Engineer: What surface does this minibinder cover? The target is a BFN domain-containing protein, possibly just one domain of it.

Target: MSLRQMSIQGLHRCRKACKTALILDSSAGWKLWIALTREEAHRIASELQIESNRPACRCHANSLYALIEGLLSPGGIGITSVILDASGGDMVVATVKMQTGALDTAATCHTADALALAIRLRVPVFATETLAKLVEAKDAGRRQDPLPADAETASWLDKIKPADFAQ

Starting binder: GPKEVYKEILEEAESVYTEADYLGESEEEIEKIVDKKLNEKFKEYGMKKKIQKTMRRFIYRYLRQ

The predicted pose of the binder on its target:
């Protein structure tokens, strides 16, 4: 069915659970959270640093993703998109879409690696309608997430006036 | 509103904080990276200097928890 375009927002560390996730924003306003292992988070952090045009560490320049990127043009292969889909239960699976000449092909890929490639290669990321509906259904059943602020911060924010943003 | 601006700035600051932390940057380098992002967002929103100071303090307190 229709695909939903996703944009990569960034890394989020859930301090209470000692977990890290990559957050993707949908055009429809919902968010997809991809849980990452420590090693996956490091690899994603590397790719985000390169995308933002900050000086890259040599270890990031020698990644497997850099090797893959270097093979695409001589191989006549174009990665065109990454598609995220639901798999039984709450799992997210990724498919890397490729084109070689007129031939369209696809390969399944670990989700973190597919997203790392999408960041490096600047290809679009989509979610299937099935995944979008599952994520939307979960959000509809949850209370609204609280503001990420302690009581002092929340009180201070309540006191700010629009004029405080003008200099 | 101010809560939405705070949330946006915090999310962007947390992202660059987490990136730098995973890449093994020193705390000193992390602060340079985060301050650069904060200054960019403060300029984008036209935030008064007094508000910037307090906003920065609260954001760092959250990030360092």
């Amino acid at each position: 069915m229709s695909l939903r375009q996703m944009s990569i927002q960034g890394l989020h560390r859930c301090r209470k659970a000692c977990k890290t996730a990559l957050i993707l924003d949908s055009s429809a306003g919902w968010k997809l959270w991809i849980a990452l292992t420590r090693e996956e988070a490091h690899r994603i952090a590397s790719e985000l640093q390169i995308e933002s045009n900050r000086p890259a560490c040599r270890c990031h320049a020698n990644s497997l993703y850099a090797l893959i990127e270097g093979l695409l043009s001589p191989g006549g292969i174009g990665i065109t998109s990454v598609i995220l889909d639901a798999s039984g239960g709450d799992m997210v699976v990724a498919t890397v879409k490729m084109q070689t000449g007129a031939l369209d092909t696809a390969a399944t890929c670990h989700t973190a690696d597919a997203l790392a490639l999408a960041i490096r290669l600047r290809v679009p990321v989509f979610a299937t309608e099935t995944l979008a509906k599952l994520v939307e259904a979960k959000d509809a059943g949850r209370r609204q997430d609280p503001l990420p602020a302690d009581a002092e911060t929340a009180s201070w924010l309540d006191k700010i006036k629009p004029a405080d943003f003008a200099q | 509103g101010p809560k939405e601006v705070y949330k946006e700035i915090l999310e962007e600051a947390e992202s660059v904080y987490t990136e730098a932390d995973y890449l093994g940057e020193s705390e000193e380098e992390i602060e340079k990276i985060v301050d650069k992002k904060l200054n960019e967002k403060f300029k984008e929103y036209g935030m008064k200097k007094k508000i910037q100071k307090t906003m920065r303090r609260f954001i760092y307190r959250y990030l360092r928890q």

Analyst: It covers a patch of strands, a neighbouring helix and loop, and the target's C-terminal stretch. Binder helix 1 spans these regions, helix 2 meets the loop, and helix 3 lies against the C-terminal stretch. All structures and outcomes here are computed by a structural model, so they are plausible but unmeasured.

Engineer: In binder helix 1, D21 forms a salt bridge with target R13, and L23 rests on target A45, S46 and Q49. Are D21F and L23F deleterious to binding?

Analyst: Yes, they are predicted to be severely deleterious. No reliable bound arrangement emerges. Losing the charge pair or crowding the target helix could be responsible.

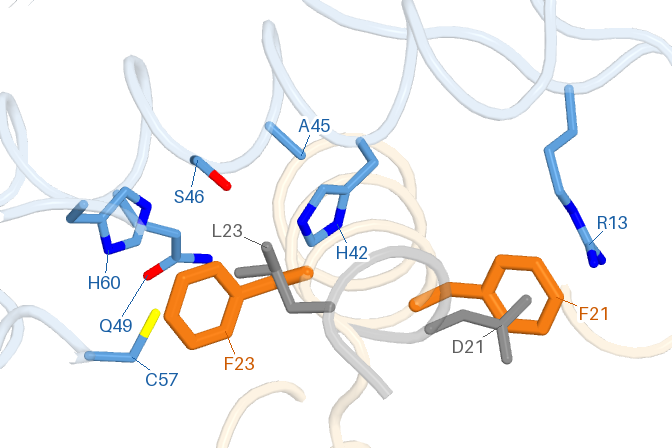
D21F and L23F near target R13, A45 and S46, with old side chains gray, new ones orange and target residues blue. In every panel, a dashed line is a polar contact in that particular model; only those that persist from model to model count as bonds in the text.

Engineer: Binder K3 touches target L147 and L157 and pairs with D158, while binder E25 grazes target Q49. What happens with K3F and E25M?

Analyst: Predicted binding stays put, so the parent sequence, the best so far, is unchanged. F3 keeps only target L157, and M25 meets target R54. New packing may offset the lost salt bridge.

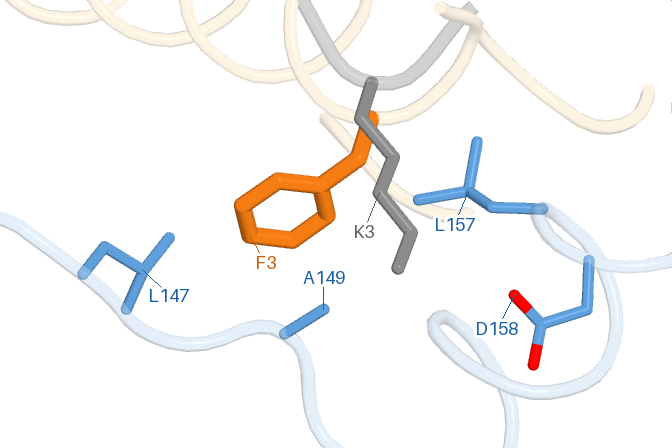
K3F beside target L147, L157 and D158.

Engineer: In binder helix 3, M55 lies on target W156, and R61 pairs with target D150 and E152 and hydrogen-bonds to T153. Do M55Y and R61T make the binder stickier?

Analyst: No, less sticky in the prediction. Y55 spreads across target W156, L157 and I160, but T61 has no lasting contact. The extra packing probably cannot repay the loss of arginine's polar network.

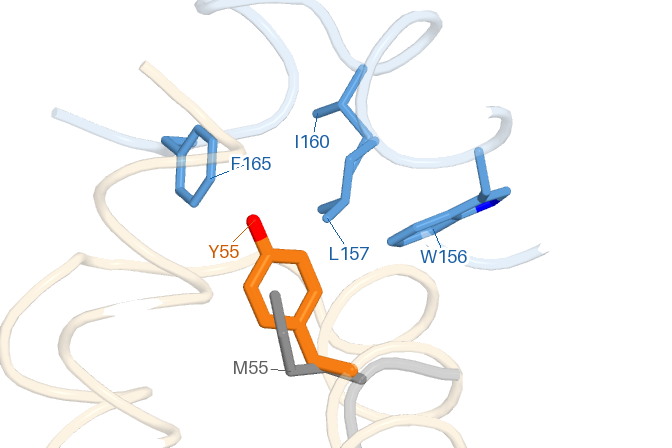
M55Y beside target W156, L157 and I160.

Engineer: Binder S15 sits against target G10 and hydrogen-bonds to the L11 backbone, while binder Y62 touches target P148. Are S15E and Y62F deleterious?

Analyst: Yes, predicted binding suffers greatly, and the binder cannot be placed with confidence. Glutamate may be too large and charged for a spot so close to the strand, though this step does not separate it from Y62F.

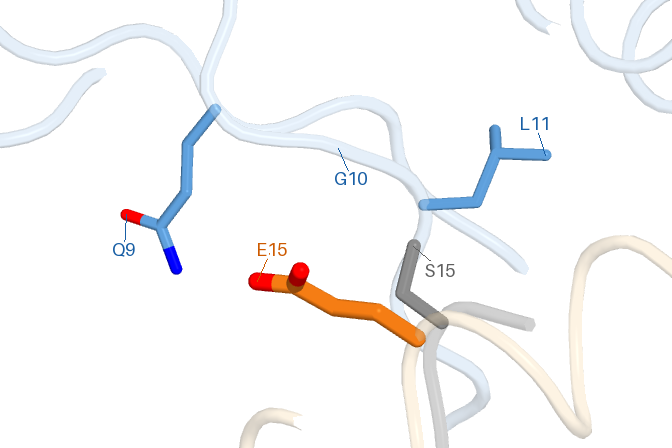
S15E beside target Q9, G10 and L11.

Engineer: Binder E25, K49 and Q65 only brush target Q49, Q167 and R15, respectively. What happens with E25Y, K49R and Q65L?

Analyst: Binding is expected to hold about level, and none is kept. Y25 leans on target R54, while R49 and L65 find no steady partner. These positions seem peripheral.

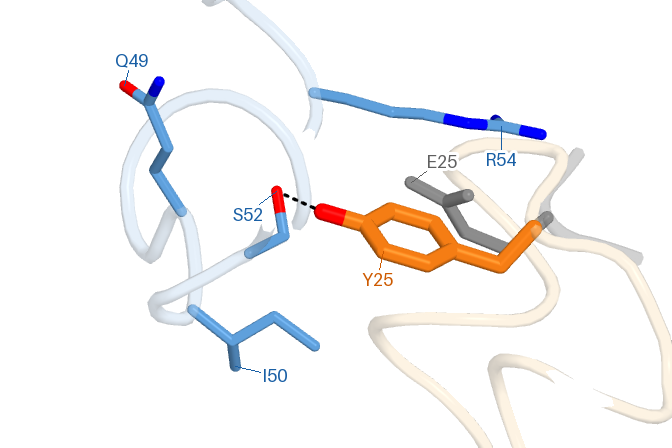
E25Y near target Q49, I50 and R54.

Engineer: Binder D21 pairs with target R13, G46 shares a backbone hydrogen bond with target A166, and F58 covers target E152, T153 and W156. Do D21W, G46M and F58L make it stickier?

Analyst: No, it is modelled as far less sticky, with no dependable placement. Losing a salt bridge, a flexible loop glycine and an aromatic face could each contribute.

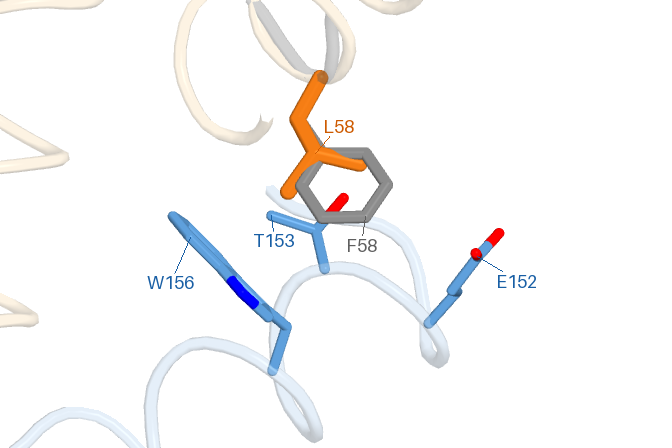
F58L, laid onto the parent's pose, beside target E152, T153 and W156.

Engineer: Binder L23 contacts target A45, S46 and Q49, while binder R64 has no regular partner. Are L23A and R64K deleterious?

Analyst: Yes, deleterious by prediction. A23 reaches only target Q49, and binder E14 and S15 lose some strand contacts. Leucine's reach probably helps seat helix 1.

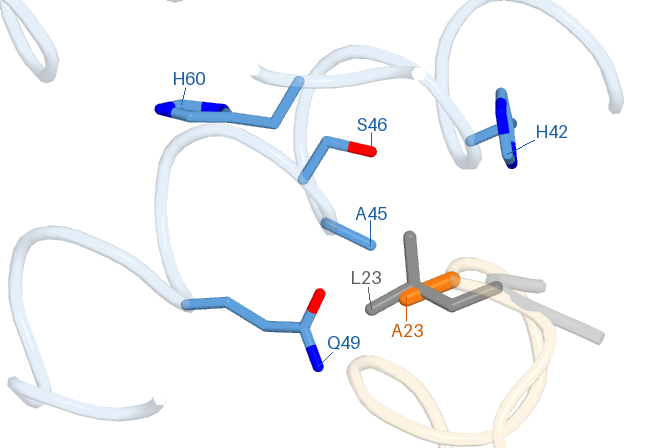
L23A beside target A45, S46 and Q49.

Engineer: Binder T18 touches target L11. Binder K48, in a loop, hydrogen-bonds to the backbones of target A163 and D164 and touches Q167. What happens with T18V and K48F?

Analyst: Predicted binding increases, and both replacements enter the parent sequence. V18 contacts target L11 and R13. F48 lies along target D164 through Q167, with a backbone hydrogen bond to F165. Broader nonpolar packing may explain the gain, but neither replacement can be credited alone.

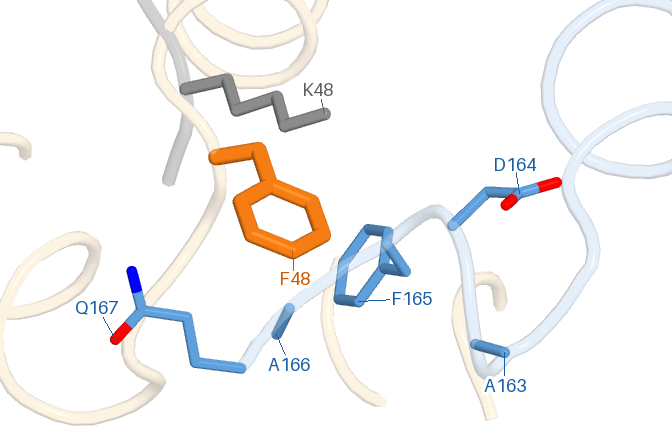
K48F beside target A163 through Q167.

Engineer: Binder V5 rests on target F165, L23 on target A45 and S46, and I33 on target R54. Do V5T, L23Y and I33P make it stickier?

Analyst: No, it is predicted to be much less sticky, and no trustworthy complex forms. Proline may disrupt helix 2, tyrosine may crowd the target helix, and threonine adds polarity at a hydrophobic contact.

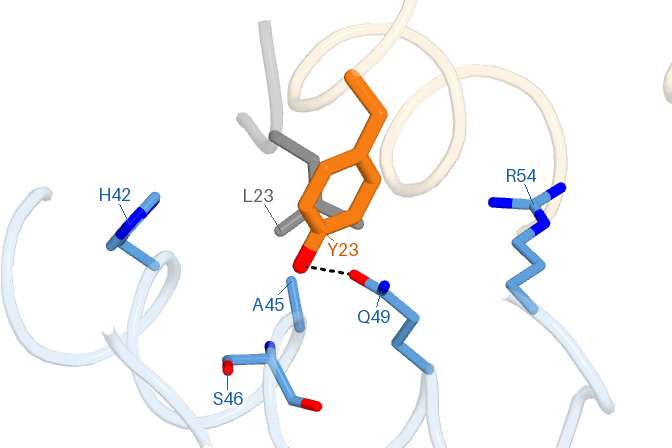
L23Y near target H42, A45 and S46.

Engineer: Binder E11 touches target H12 and pairs with K31. Binder Y22 hydrogen-bonds to target T20 and nestles against R38, A41 and H42. Are E11K and Y22F deleterious?

Analyst: Yes, strongly so in the prediction. K11 meets target Q9 but sits near the positive K31. F22 touches target R13, T20 and A41 without the hydrogen bond. Charge repulsion is a plausible cause, and the hydroxyl's share is uncertain.

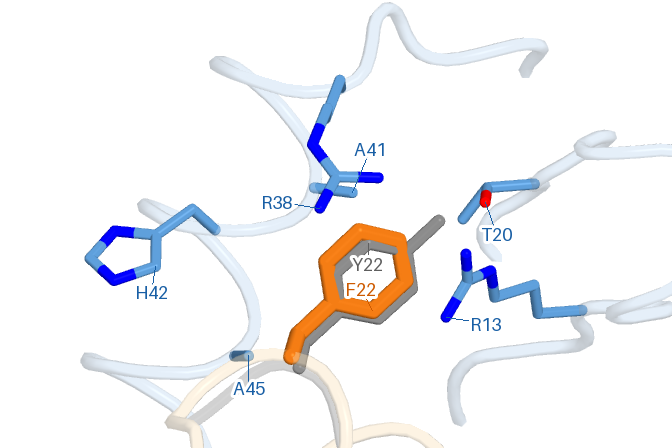
Y22F among target R13, T20, A41 and H42.

Engineer: Binder E11 again starts against target H12 and K31. Binder E19 touches target A45, L48 and the Q49 backbone, while binder K36 has no stable contact. What happens with E11Y, E19T and K36R?

Analyst: Computed binding increases, and all three are carried forward. Y11 lies on target H12, and its backbone hydrogen-bonds to Q9. T19 fits against target A45, L48 and I50, and R36 pairs with target E51, despite the nearby positive R54. Threonine may suit that nonpolar patch better than glutamate, and the new salt bridge may also help.

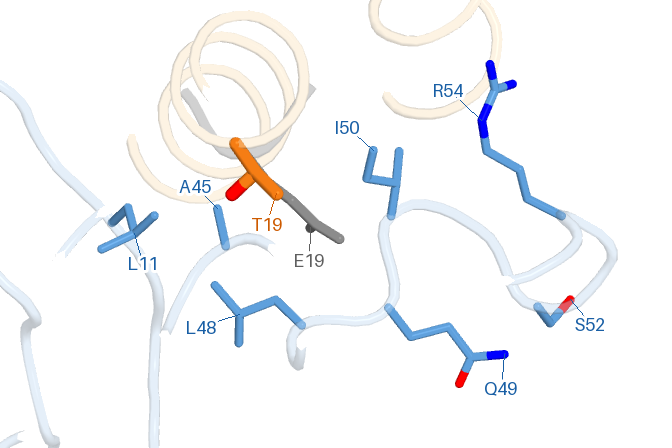
E19T beside target A45, L48 and I50.

Engineer: Binder Y22 contacts target T20, A41 and H42, and binder F48 lines target D164 through Q167. Do Y22L and F48K make it stickier?

Analyst: No, about equally sticky as modelled, so the parent sequence stands. L22 rests on target A41 and A45, and K48 regains its bonds to target A163 and D164. This suggests that neither the Y22 hydroxyl nor the F48 ring is essential, and points toward E11K in the earlier loss.

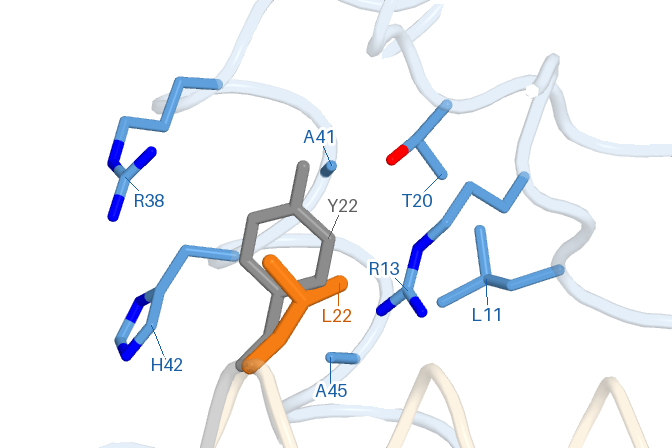
Y22L near target T20, A41 and A45.

Engineer: Binder D21 pairs with target R13, and binder M55 touches target W156 and F165. Are D21A and M55E deleterious?

Analyst: Yes, they are expected to weaken binding. A21 loses the salt bridge, E55 keeps only target W156, and binder Y6 shifts away from target L147 and A149. Removing a paired charge and placing another against aromatic rings are both likely costs.

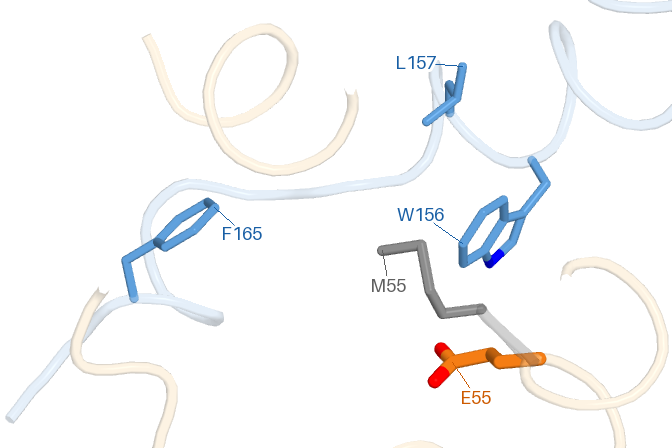
M55E beside target W156, L157 and F165.

Engineer: Binder Y11 contacts target Q9 and H12, and binder V18 sits on target L11 and R13. What happens with Y11K and V18F?

Analyst: Predicted binding decreases. K11 only skims its partners, F18 loses target L11, and neighbouring strand contacts slip. Phenylalanine may be too bulky here, while lysine again seems ill suited to the surface near target K31.

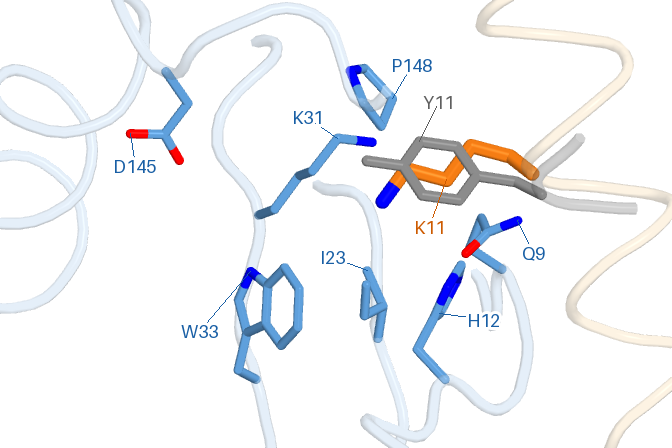
Y11K near target Q9, H12 and K31.

Engineer: Binder A20 lightly touches target I50, as binder L63 does target R15. Do A20E and L63S make it stickier?

Analyst: No, less sticky according to the model. E20 pairs with target R54, but binder E29 loses its own bridge to that arginine. S63 makes no steady contact, and binder E14 loses its bridge to target R15. The new charge pair may merely displace an existing one.

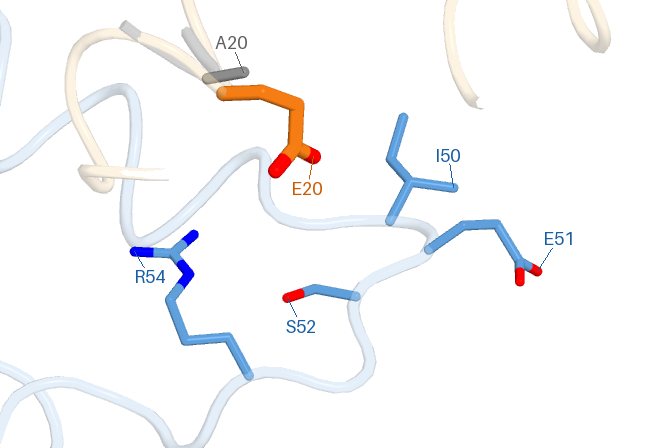
A20E beside target I50, E51 and R54.

Engineer: Binder E14 hydrogen-bonds to target H12 and the R13 backbone and pairs with R15, while binder A20 just reaches target I50. Are E14S and A20I deleterious?

Analyst: No, they are predicted to be advantageous, and both are kept. S14 retains the bond to target H12, and I20 packs against target I50 and R54. Binder S15 gains a backbone bond with target L11, and binder K7 pairs with target D145. Serine may let the helix settle closer while isoleucine fills space by the loop, though their effects are not separated.

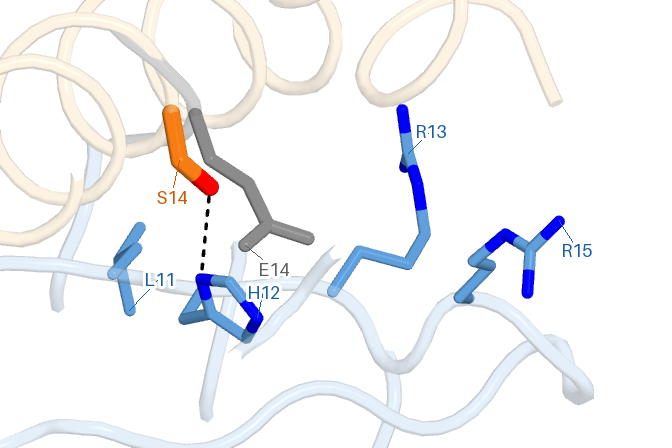
E14S beside target H12, R13 and R15.

Engineer: Which design is best overall?

Analyst: The one carrying E11Y, E14S, T18V, E19T, A20I, K36R and K48F. It is predicted to bind far better than the start, with a confidently modelled interface.

Final binder: GPKEVYKEILYEASSVYVTIDYLGESEEEIEKIVDRKLNEKFKEYGMFKKIQKTMRRFIYRYLRQ

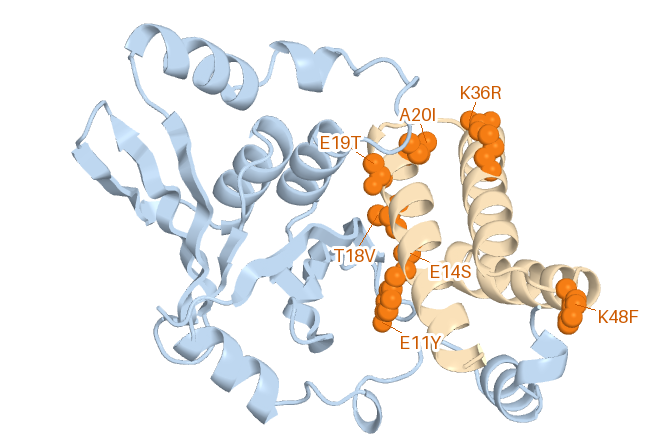
The whole final complex, with the target pale blue, the binder pale orange and side chains that differ from the start as orange spheres.

Engineer: What does this target want from a binder?

Analyst: Every step combines replacements, so the preferences are inferred. Along the target strand from G10 to R13, the predictions favor compact binder residues: serines at 14 and 15 for hydrogen bonds, and valine at 18. Beside them, they favor an aromatic at binder position 11, over target H12, I23, K31 and W33, and aspartate at 21, facing target R13.

Against the target helix and loop, they favor binder T19, I20 and L23, with tyrosine or possibly leucine at 22. Binder E25 and E29 complement target R54, and binder R36 complements target E51.

On the C-terminal stretch, they favor hydrophobic cover for target P148, W156, L157 and F165, supplied by binder V5, Y6, I51, M55 and F58, with binder R61 answering target D150 and E152.

In the binder, the predictions argue against lysine at 11, glutamate at 15, 20 or 55, large rings at 18, 21 or 23, alanine at 23, and proline within helix 2.